Designing a minibinder against an Imm33-like domain

A tyrosine on a β-strand marks the centre of the binding site on this target, an Imm33-like domain-containing protein from Bacteroidota. Around it lie small and nonpolar strand residues, a histidine-bearing loop and a loop rich in acidic side chains. All structures and outcomes here were computed, so each comparison reflects a prediction and no measured affinity.

Target sequence: MHNWATIQKEQQELCSRLQTDWTPIDPNAIIGFNRSLFSGTMPVNGLRHPKHGNATGWYLWTGGEIPLNDDHFFEPIHAGHLLDNYTWLFKYLGLPAGWRFQIDTSGYEDVWFDKSLRIINN

Starting binder, 86 residues: MSRKDDEDRPYGYLSKEVKIVQWVIFLRRVVELTGDKEAYEKFKRLQKELFKLLDAGDPRAYKVLNEIYDFFDEVMEGKDLSGKIR

Backbone model:
């Protein structure tokens, strides 16, 4: 059993430090992830698209590039099912749409806003 | 943030088109998992139109993208994927 209140507090603290809104996720909502996340490959990447339906907008993967020719690269998972093994990622998952992060075990941490994730012209 | 911020990062760069294409493919997978075959077929038709317009550099792509988002929201309203995904 995870302490969700502690995770949410960490999310709120990060959002406050970055001067952005806190956009929590529901454990039953959907994250897109690549299976390399389970292998321990680095870096861990996240980016957040706008929320639609029950999709949080989050993509999580490891390594560098996203292959253009792999329709199955991102697979859906309920957010709560990542929590047991990836609790340390969850502080980043409260960032709103447009935010990205890259982290690795060497202490590298980069968190930034990519406005192209939120701009949709009619 | 400047014009080359993503290119300066050690682990990768993602074009706007890659972000859109991969996101739409993911949303299609979510619709497929609902088991609603009519919604899945409609989503595939919208995706085909979107990718055609993106390939052509046609700004009408963004109108189709908004239609895809609106359709996804409608399809997924009240739906629960328990037992269909982890």
């Amino acid at each position: 059993m995870h302490n969700w209140a502690t995770i949410q507090k960490e999310q709120q603290e990060l959002c406050s430090r970055l001067q952005t809104d806190w956009t929590p996720i529901d454990p039953n909502a959907i994250i897109g992830f690549n299976r390399s996340l389970f292998s321990g490959t680095m870096p861990v990447n996240g980016l957040r698209h706008p929320k639609h339906g029950n999709a949080t907008g989050w993509y999580l993967w490891t390594g560098g590039e996203i292959p253009l020719n792999d329709d199955h690269f991102f697979e859906p998972i309920h957010a709560g099912h990542l929590l047991d093994n990836y609790t340390w990622l969850f502080k980043y998952l409260g960032l709103p749409a447009g935010w990205r992060f890259q982290i690795d075990t060497s202490g590298y941490e980069d968190v930034w806003f990519d406005k192209s994730l939120r701009i949709i012209n009619n | 943030m400047s014009r080359k911020d993503d290119e300066d990062r050690p682990y990768g760069y993602l074009s706007k088109e890659v972000k859109i294409v991969q996101w739409v493919i993911f949303l299609r997978r979510v619709v497929e998992l609902t088991g609603d075959k009519e919604a899945y077929e409609k989503f595939k038709r919208l995706q085909k139109e979107l990718f055609k317009l993106l390939d052509a550099g046609d700004p009408r792509a963004y109108k189709v993208l908004n239609e895809i988002y609106d359709f996804f929201d409608e399809v997924m309203e009240g739906k629960d994927l328990s037992g269909k995904i982890r």

At the start, the binder's first helix crossed the central tyrosine, target Tyr59, while its third helix met target His52 and its tail ran beside target His78. Each mutant was made from, and compared with, the best design so far, called the working design.

1. Gln22Met + Leu33Met + Met76Lys reduced predicted binding, and the complex could not be modelled reliably. In the binder's first helix, Gln22 had hydrogen-bonded to target Tyr59 and the backbone of Pro67, while binder Leu33 rested against target Pro76. Methionine lacks glutamine's amide, a plausible cost, although the other replacements may have contributed.

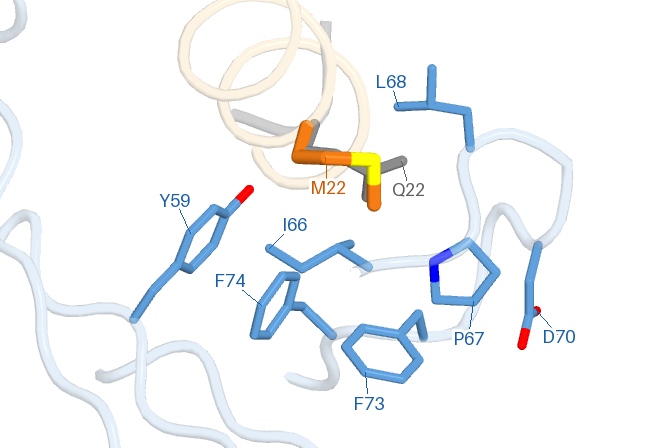
Gln22Met near target Tyr59, Ile66 and Pro67, with the old side chain gray, the new one orange and target residues blue. In every panel, a dashed line is a polar contact in that particular model; the text counts only contacts that most of the models share.

2. With Gln22Arg + Phe26Gln + Phe72Ser, computed binding went down sharply and no dependable binding mode emerged. Binder Phe26 had covered target Ile30, Gly32, Tyr59, Phe74, Glu75 and Pro76, and binder Phe72, in the third helix, lay against target His52 and Ala55. Exchanging both rings for polar groups probably sacrificed much nonpolar contact, while arginine altered the hydrogen-bonding group at binder position 22.

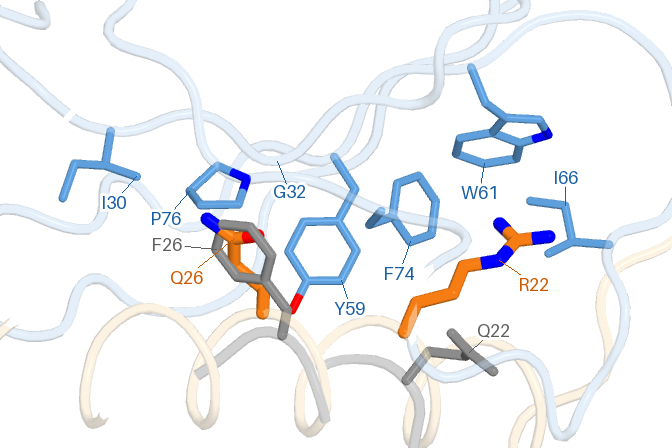
Gln22Arg and Phe26Gln near target Ile30, Tyr59 and Phe74.

3. Val18Ile + Lys19Glu lowered predicted binding and left the binder's placement uncertain. In the first helix, binder Val18 had touched target Leu68, and binder Lys19 had formed a salt bridge with target Asp114 and a hydrogen bond to Ser116. Reversing that charge may have introduced repulsion, though the larger isoleucine could also have mattered.

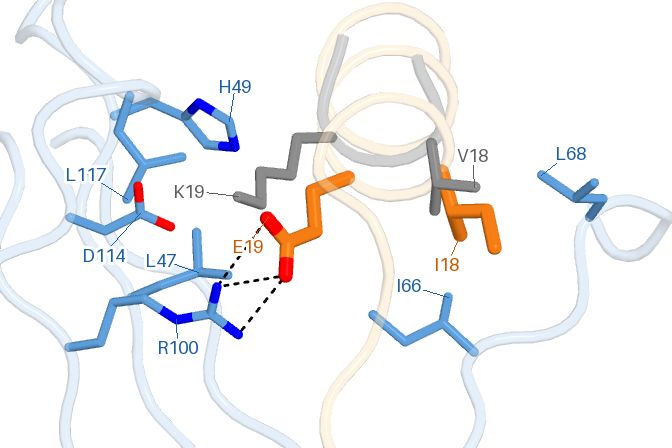
Val18Ile and Lys19Glu near target Leu68, Arg100 and Asp114.

4. Computed binding went down for Leu14Met + Phe72Tyr + Leu81Phe. In the loop before the first helix, binder Met14 kept leucine's contacts with target Trp61 and Ile66 and added Leu47. However, binder Tyr72 lost target Ala55, and binder Phe81 only grazed target Ile30, against which leucine had fitted. These losses may have outweighed the gain.

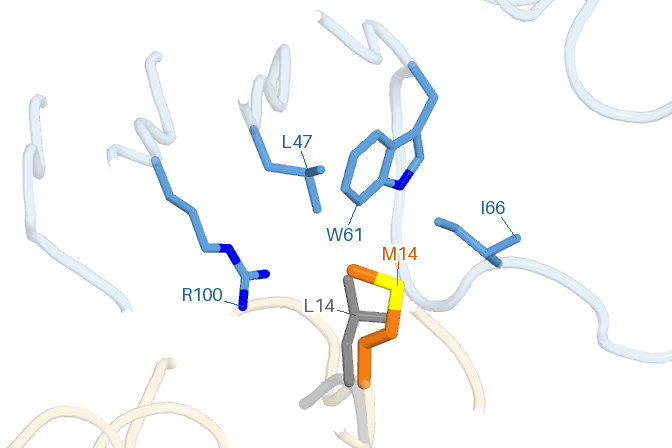
Leu14Met among target Leu47, Trp61, Ile66 and Arg100.

5. Leu14Ile + Phe26Lys + Asp73Asn greatly reduced predicted binding, with no trustworthy model of the complex. Lysine brought a charge to the largely nonpolar patch that binder Phe26 had covered, a likely penalty. Binder Asp73, which had hydrogen-bonded to target His52 and the Gly53 backbone, lost its charge at the same time, and binder position 14 changed shape.

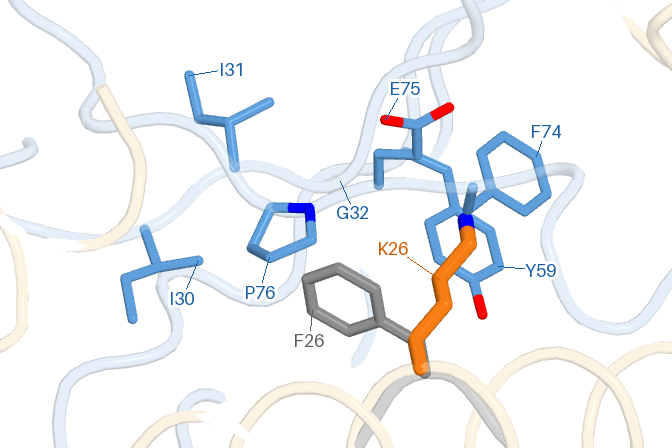
Phe26Lys, laid onto the earlier design's pose, near target Ile30, Gly32 and Tyr59.

6. Tyr11Phe + Leu65His + Phe72Tyr improved predicted binding and became the working design. The loop ring at binder position 11 left target Pro43, Gln102 and Tyr108 for Gly64 and Glu65, gaining a backbone hydrogen bond with Arg100. In the third helix, binder His65 sat closer against target Ile120, and binder Tyr72 held target His52 and Ala55 while hydrogen-bonding to Asn54. Tyr72 had made no such bond in mutant 4, so its value probably depended on context.

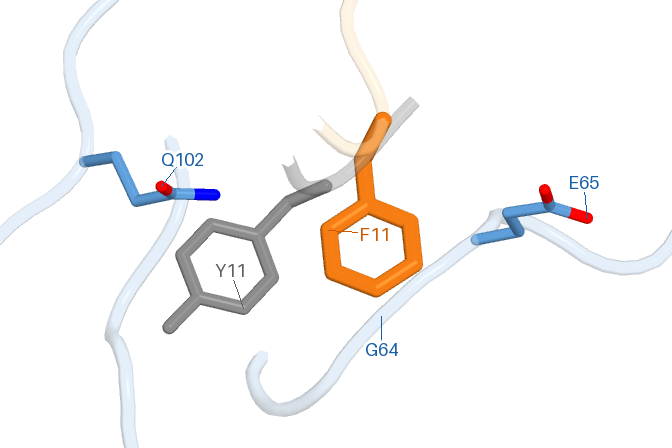
Tyr11Phe near target Gly64, Glu65 and Gln102, with the old binder laid onto the new pose.

7. For Asp6Phe + Trp23Asn + Arg86Gln, computed binding went down steeply, and the model could not place the binder with confidence. Binder Asp6 had no stable contact in the working design, and terminal Arg86 lay beside target Ile77, His78 and His81. Binder Trp23, in the first helix, had covered target His49, Ala55, Gly57 and Tyr59, a surface that the small, polar asparagine probably could not fill.

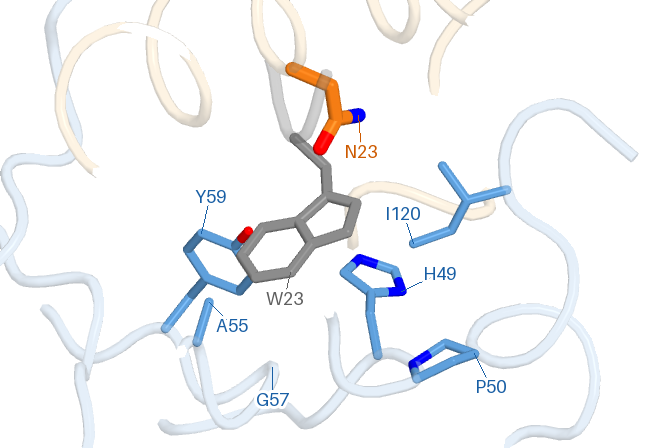
Trp23Asn near target His49, Gly57 and Tyr59.

8. Phe11Tyr + Lys19Arg reduced predicted binding. Binder Tyr11 swung back to target Pro43, Gln102 and Tyr108, gaining a hydrogen bond to Asp104 but giving up the one to Arg100. Binder Arg19 found no lasting partner, whereas lysine had engaged target Ser116 and Leu117. Either the loop's movement or the bulkier charged group could have been responsible.

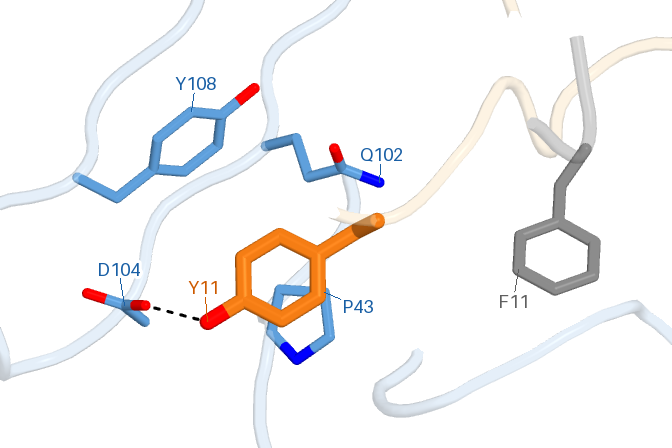
Phe11Tyr near target Pro43, Asp104 and Tyr108, with the old binder laid onto the new pose.

9. Predicted binding was much reduced by Val18Thr + Trp23Glu + Tyr69Gly, and no reliable arrangement was found. Glutamate replaced the binder's broad ring beside target Tyr59, threonine added a hydroxyl next to target Ile66, and glycine removed the side chain lying against target His52. All three plausibly weakened nonpolar contact, and glycine may also have loosened the third helix.

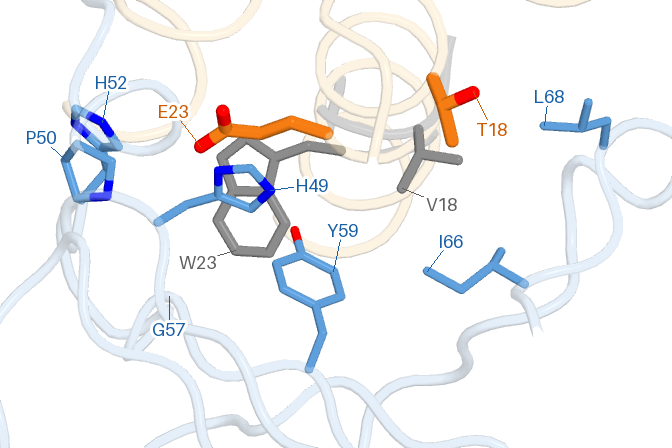
Trp23Glu and Val18Thr near target His49, Tyr59 and Ile66.

10. With Asp6Phe + Phe11Tyr + Arg86Gln, computed binding went up, and this mutant became the working design. Binder Gln86 preserved the backbone bonds to target His78 and added a hydrogen bond to His81, a possible source of the gain. Binder Phe6 made no stable contact, and this time Tyr11 stayed beside target Gly64 and Glu65. In hindsight, Trp23Asn was the likeliest liability in mutant 7, and tyrosine at binder position 11 was not harmful in every setting.

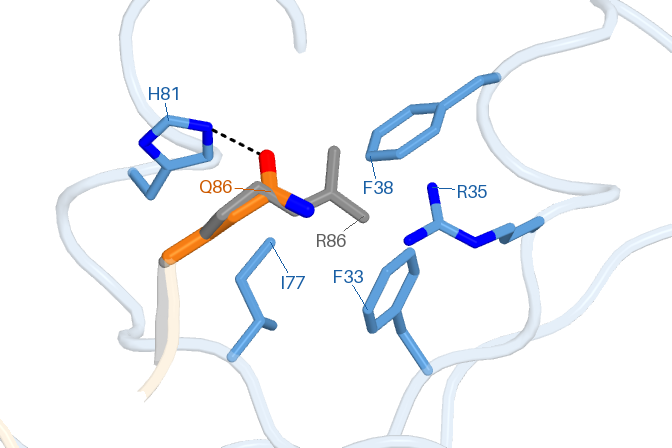
Arg86Gln near target Phe38, Ile77 and His81.

11. Glu17Lys + Val18Glu + Gln86Arg strongly reduced predicted binding. In the binder's first helix, Lys17 lost glutamate's contact with target Leu68, and Glu18 met that leucine instead of Ile66. Binder Arg86 lost the hydrogen bond to target His81, and binder Tyr11 lost its bond to target Arg100. New salt bridges to target Asp71 and Asp114 apparently could not compensate. Since earlier working designs had carried Arg86, the charge placed among nonpolar side chains at position 18 was a reasonable suspect.

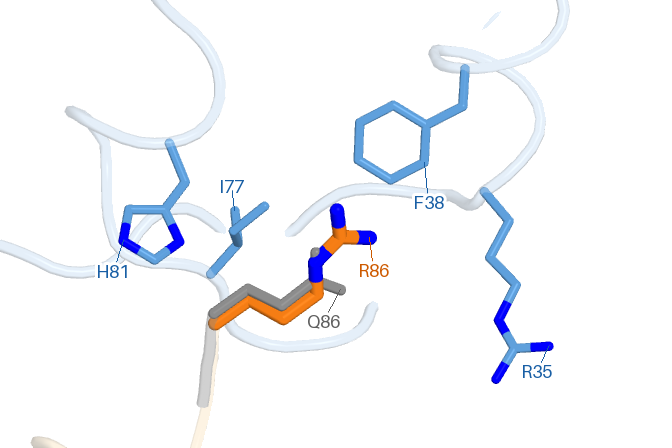
Gln86Arg near target Phe38, Ile77 and His81.

12. Computed binding went down with Leu14Asp + Lys19Arg + Ile20Ser, and the binder shifted. Binder Leu14 had nestled against target Leu47, Arg100 and Leu117, whereas aspartate, poorly suited to burial, lay by Glu65. Binder Arg19 left target Ser116 for Asn121 and Asn122. Binder Ser20 gained a hydrogen bond to the target Asn121 backbone, seemingly too little to offset these losses.

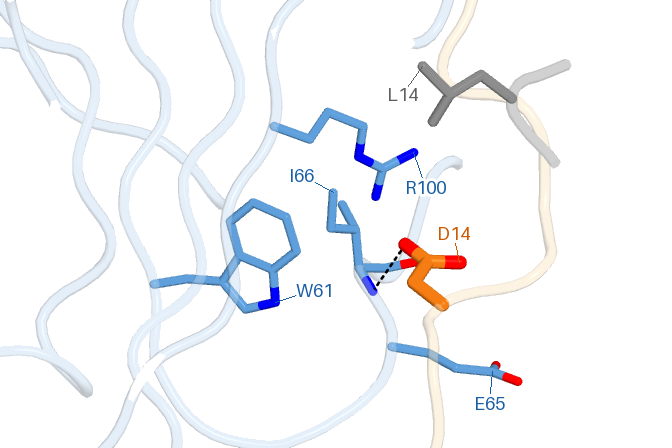
Leu14Asp near target Trp61, Glu65 and Arg100, with the old binder laid onto the new pose.

13. Ile20Phe + Phe26Gln + Arg29Gln brought a large reduction in predicted binding and left the complex ill-defined. Binder Ile20 had only brushed target Ile120 and Asn121, while binder Arg29 had leaned on target His72. As in mutants 2 and 5, a polar residue replaced binder Phe26, strengthening the inference that this first-helix position needed a nonpolar side chain.

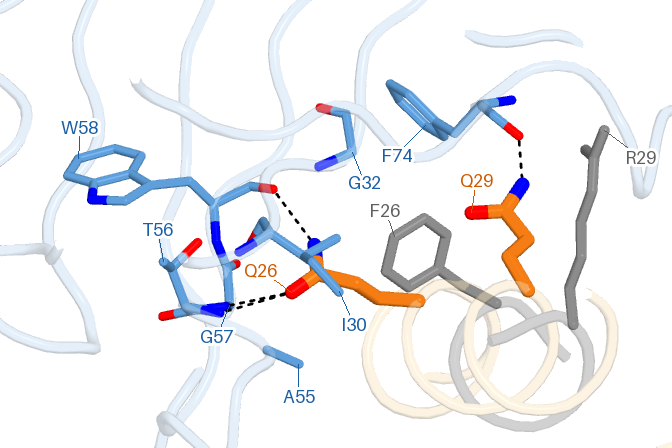
Phe26Gln and Arg29Gln near target Ile30, Gly32 and Phe74.

14. Lys4Arg + Gln22Glu + Leu54Met sent computed binding far down, and the binder moved. Binder Arg4 gained a salt bridge to target Asp110, and position 54, in the second helix, stayed clear of the target. Binder Glu22 lost the hydrogen bonds to target Tyr59 and Pro67. A carboxylate cannot donate a hydrogen bond to a backbone carbonyl as an amide can, which probably mattered here, as might its charge near the acidic loop.

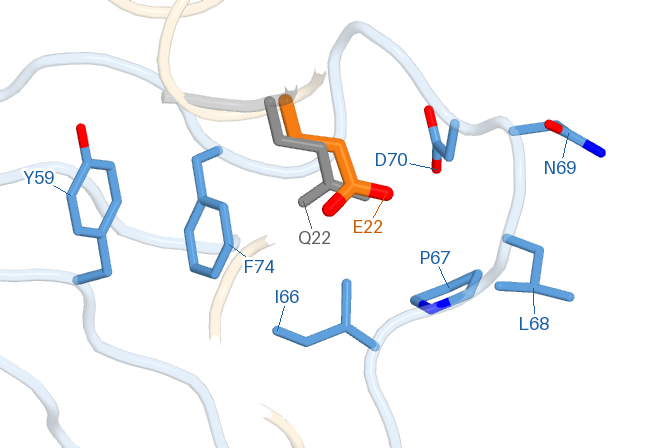
Gln22Glu near target Tyr59, Pro67 and Asp70.

15. Predicted binding was improved by Trp23Tyr + His65Leu, which became the working design. Binder Tyr23 kept tryptophan's contacts with target His49, Gly57 and Tyr59 and added a hydrogen bond to the Pro50 backbone. Binder Leu65 still lay against target Ile120, and binder Tyr72 gained contact with target Gly53. An aromatic ring with a well-placed hydroxyl offered a plausible explanation, although neither replacement was tested alone.

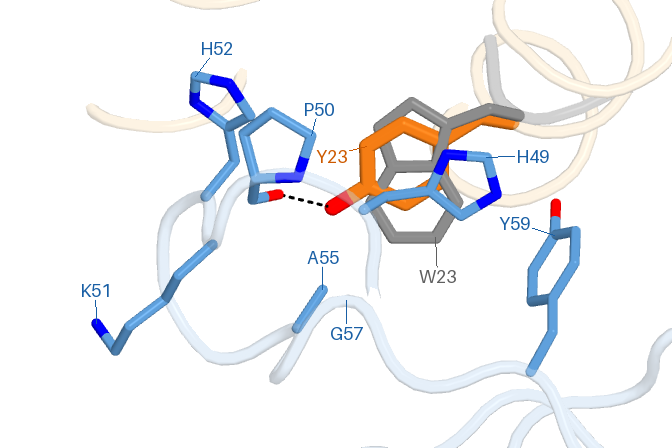
Trp23Tyr near target His49, Pro50 and Tyr59.

16. With Phe6His + Phe26Ile, computed binding went down substantially. Binder His6 touched target Trp112, which phenylalanine had only skimmed. Binder Ile26 retained target Gly32, Tyr59, Phe74 and Glu75 but no longer reached Ile30 or Pro76, and the binder's loop lost the bond from Tyr11 to target Arg100. Nonpolar character alone seemed insufficient at position 26, where the breadth of the ring probably counted too.

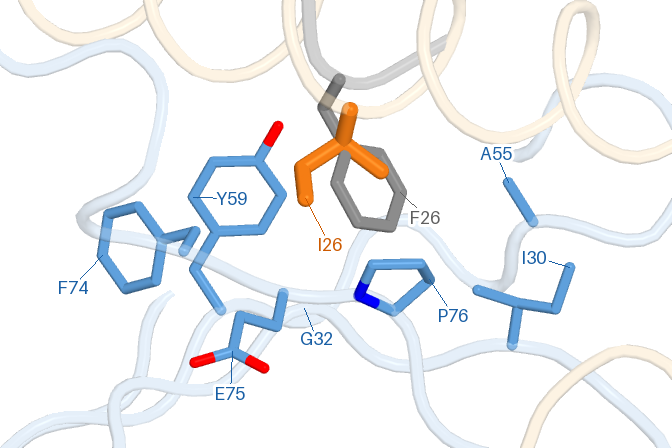
Phe26Ile near target Ile30, Tyr59 and Pro76.

17. Gln22Arg + Tyr23Gln + Gln86Arg greatly reduced predicted binding and displaced the binder. Binder Arg22 formed a salt bridge with target Asp71 and hydrogen bonds to the backbone of Pro67, Leu68 and Asp70, but lost Tyr59. Binder Gln23 made only glancing contacts, and binder Arg86 had no stable partner. Polar bonds to the acidic loop apparently could not replace the hold on the central strand and the tail's attachment.

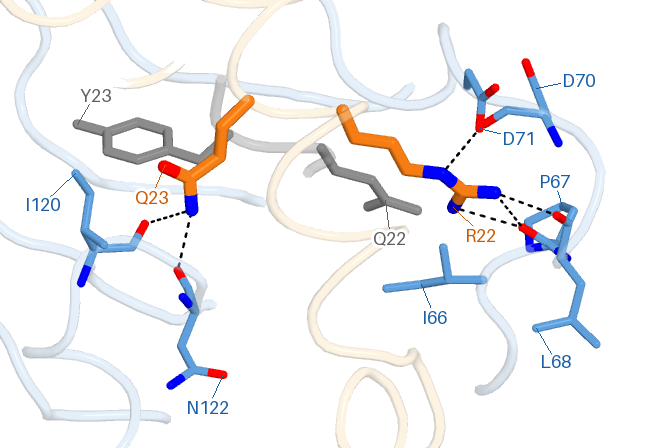
Gln22Arg and Tyr23Gln near target Pro67, Asp71 and Ile120.

18. Arg9His + Leu14Lys + Gln86Asn caused computed binding to go down markedly. Binder His9 met target Glu65, abandoning arginine's salt bridge with Asp110, although binder Arg3 took that over. Binder Lys14 left leucine's niche, and the neighbouring backbone bonds to target Arg100 disappeared. Binder Asn86 kept the backbone bonds to target His78 but, perhaps because it was shorter, lost glutamine's additional hydrogen bond to His81. The cost may have been shared between loop and tail.

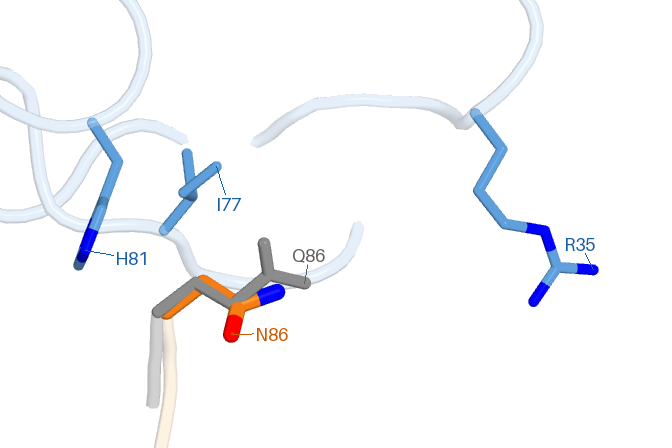
Gln86Asn near target Arg35, Ile77 and His81.

The best design overall was mutant 15, with a confidently modelled interface and predicted binding far above that of the start. Its net replacements were Asp6Phe + Trp23Tyr + Phe72Tyr + Arg86Gln.

Final binder: MSRKDFEDRPYGYLSKEVKIVQYVIFLRRVVELTGDKEAYEKFKRLQKELFKLLDAGDPRAYKVLNEIYDFYDEVMEGKDLSGKIQ

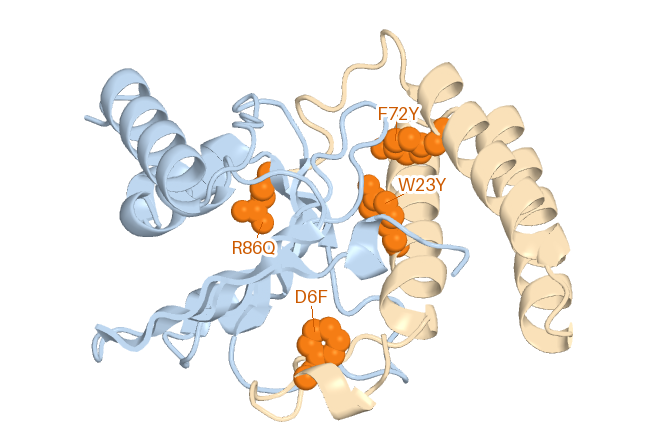
The final complex, with the target pale blue, the binder pale orange and side chains that differ from the start as orange spheres.

Because replacements came in groups, the preferences at individual positions remained inferences. The predictions favored a first helix anchored around target Tyr59 by binder Gln22, a neutral amide able to bond to backbone, by an aromatic residue at 23, with tyrosine in the best design, and by the broad ring of Phe26. They also favored binder Leu14 and Val18 against nonpolar target side chains, Lys19 beside target Ser116, and a loop whose backbone met target Arg100. At the edges, they favored binder Tyr69, Tyr72 and Asp73 around the target's His52 loop, and Gln86 reaching target His81. The changes to avoid, by these predictions, were charges at binder positions 14, 18 and 22, the loss of a ring at 23 or 26, and new salt bridges gained at the expense of the central contacts.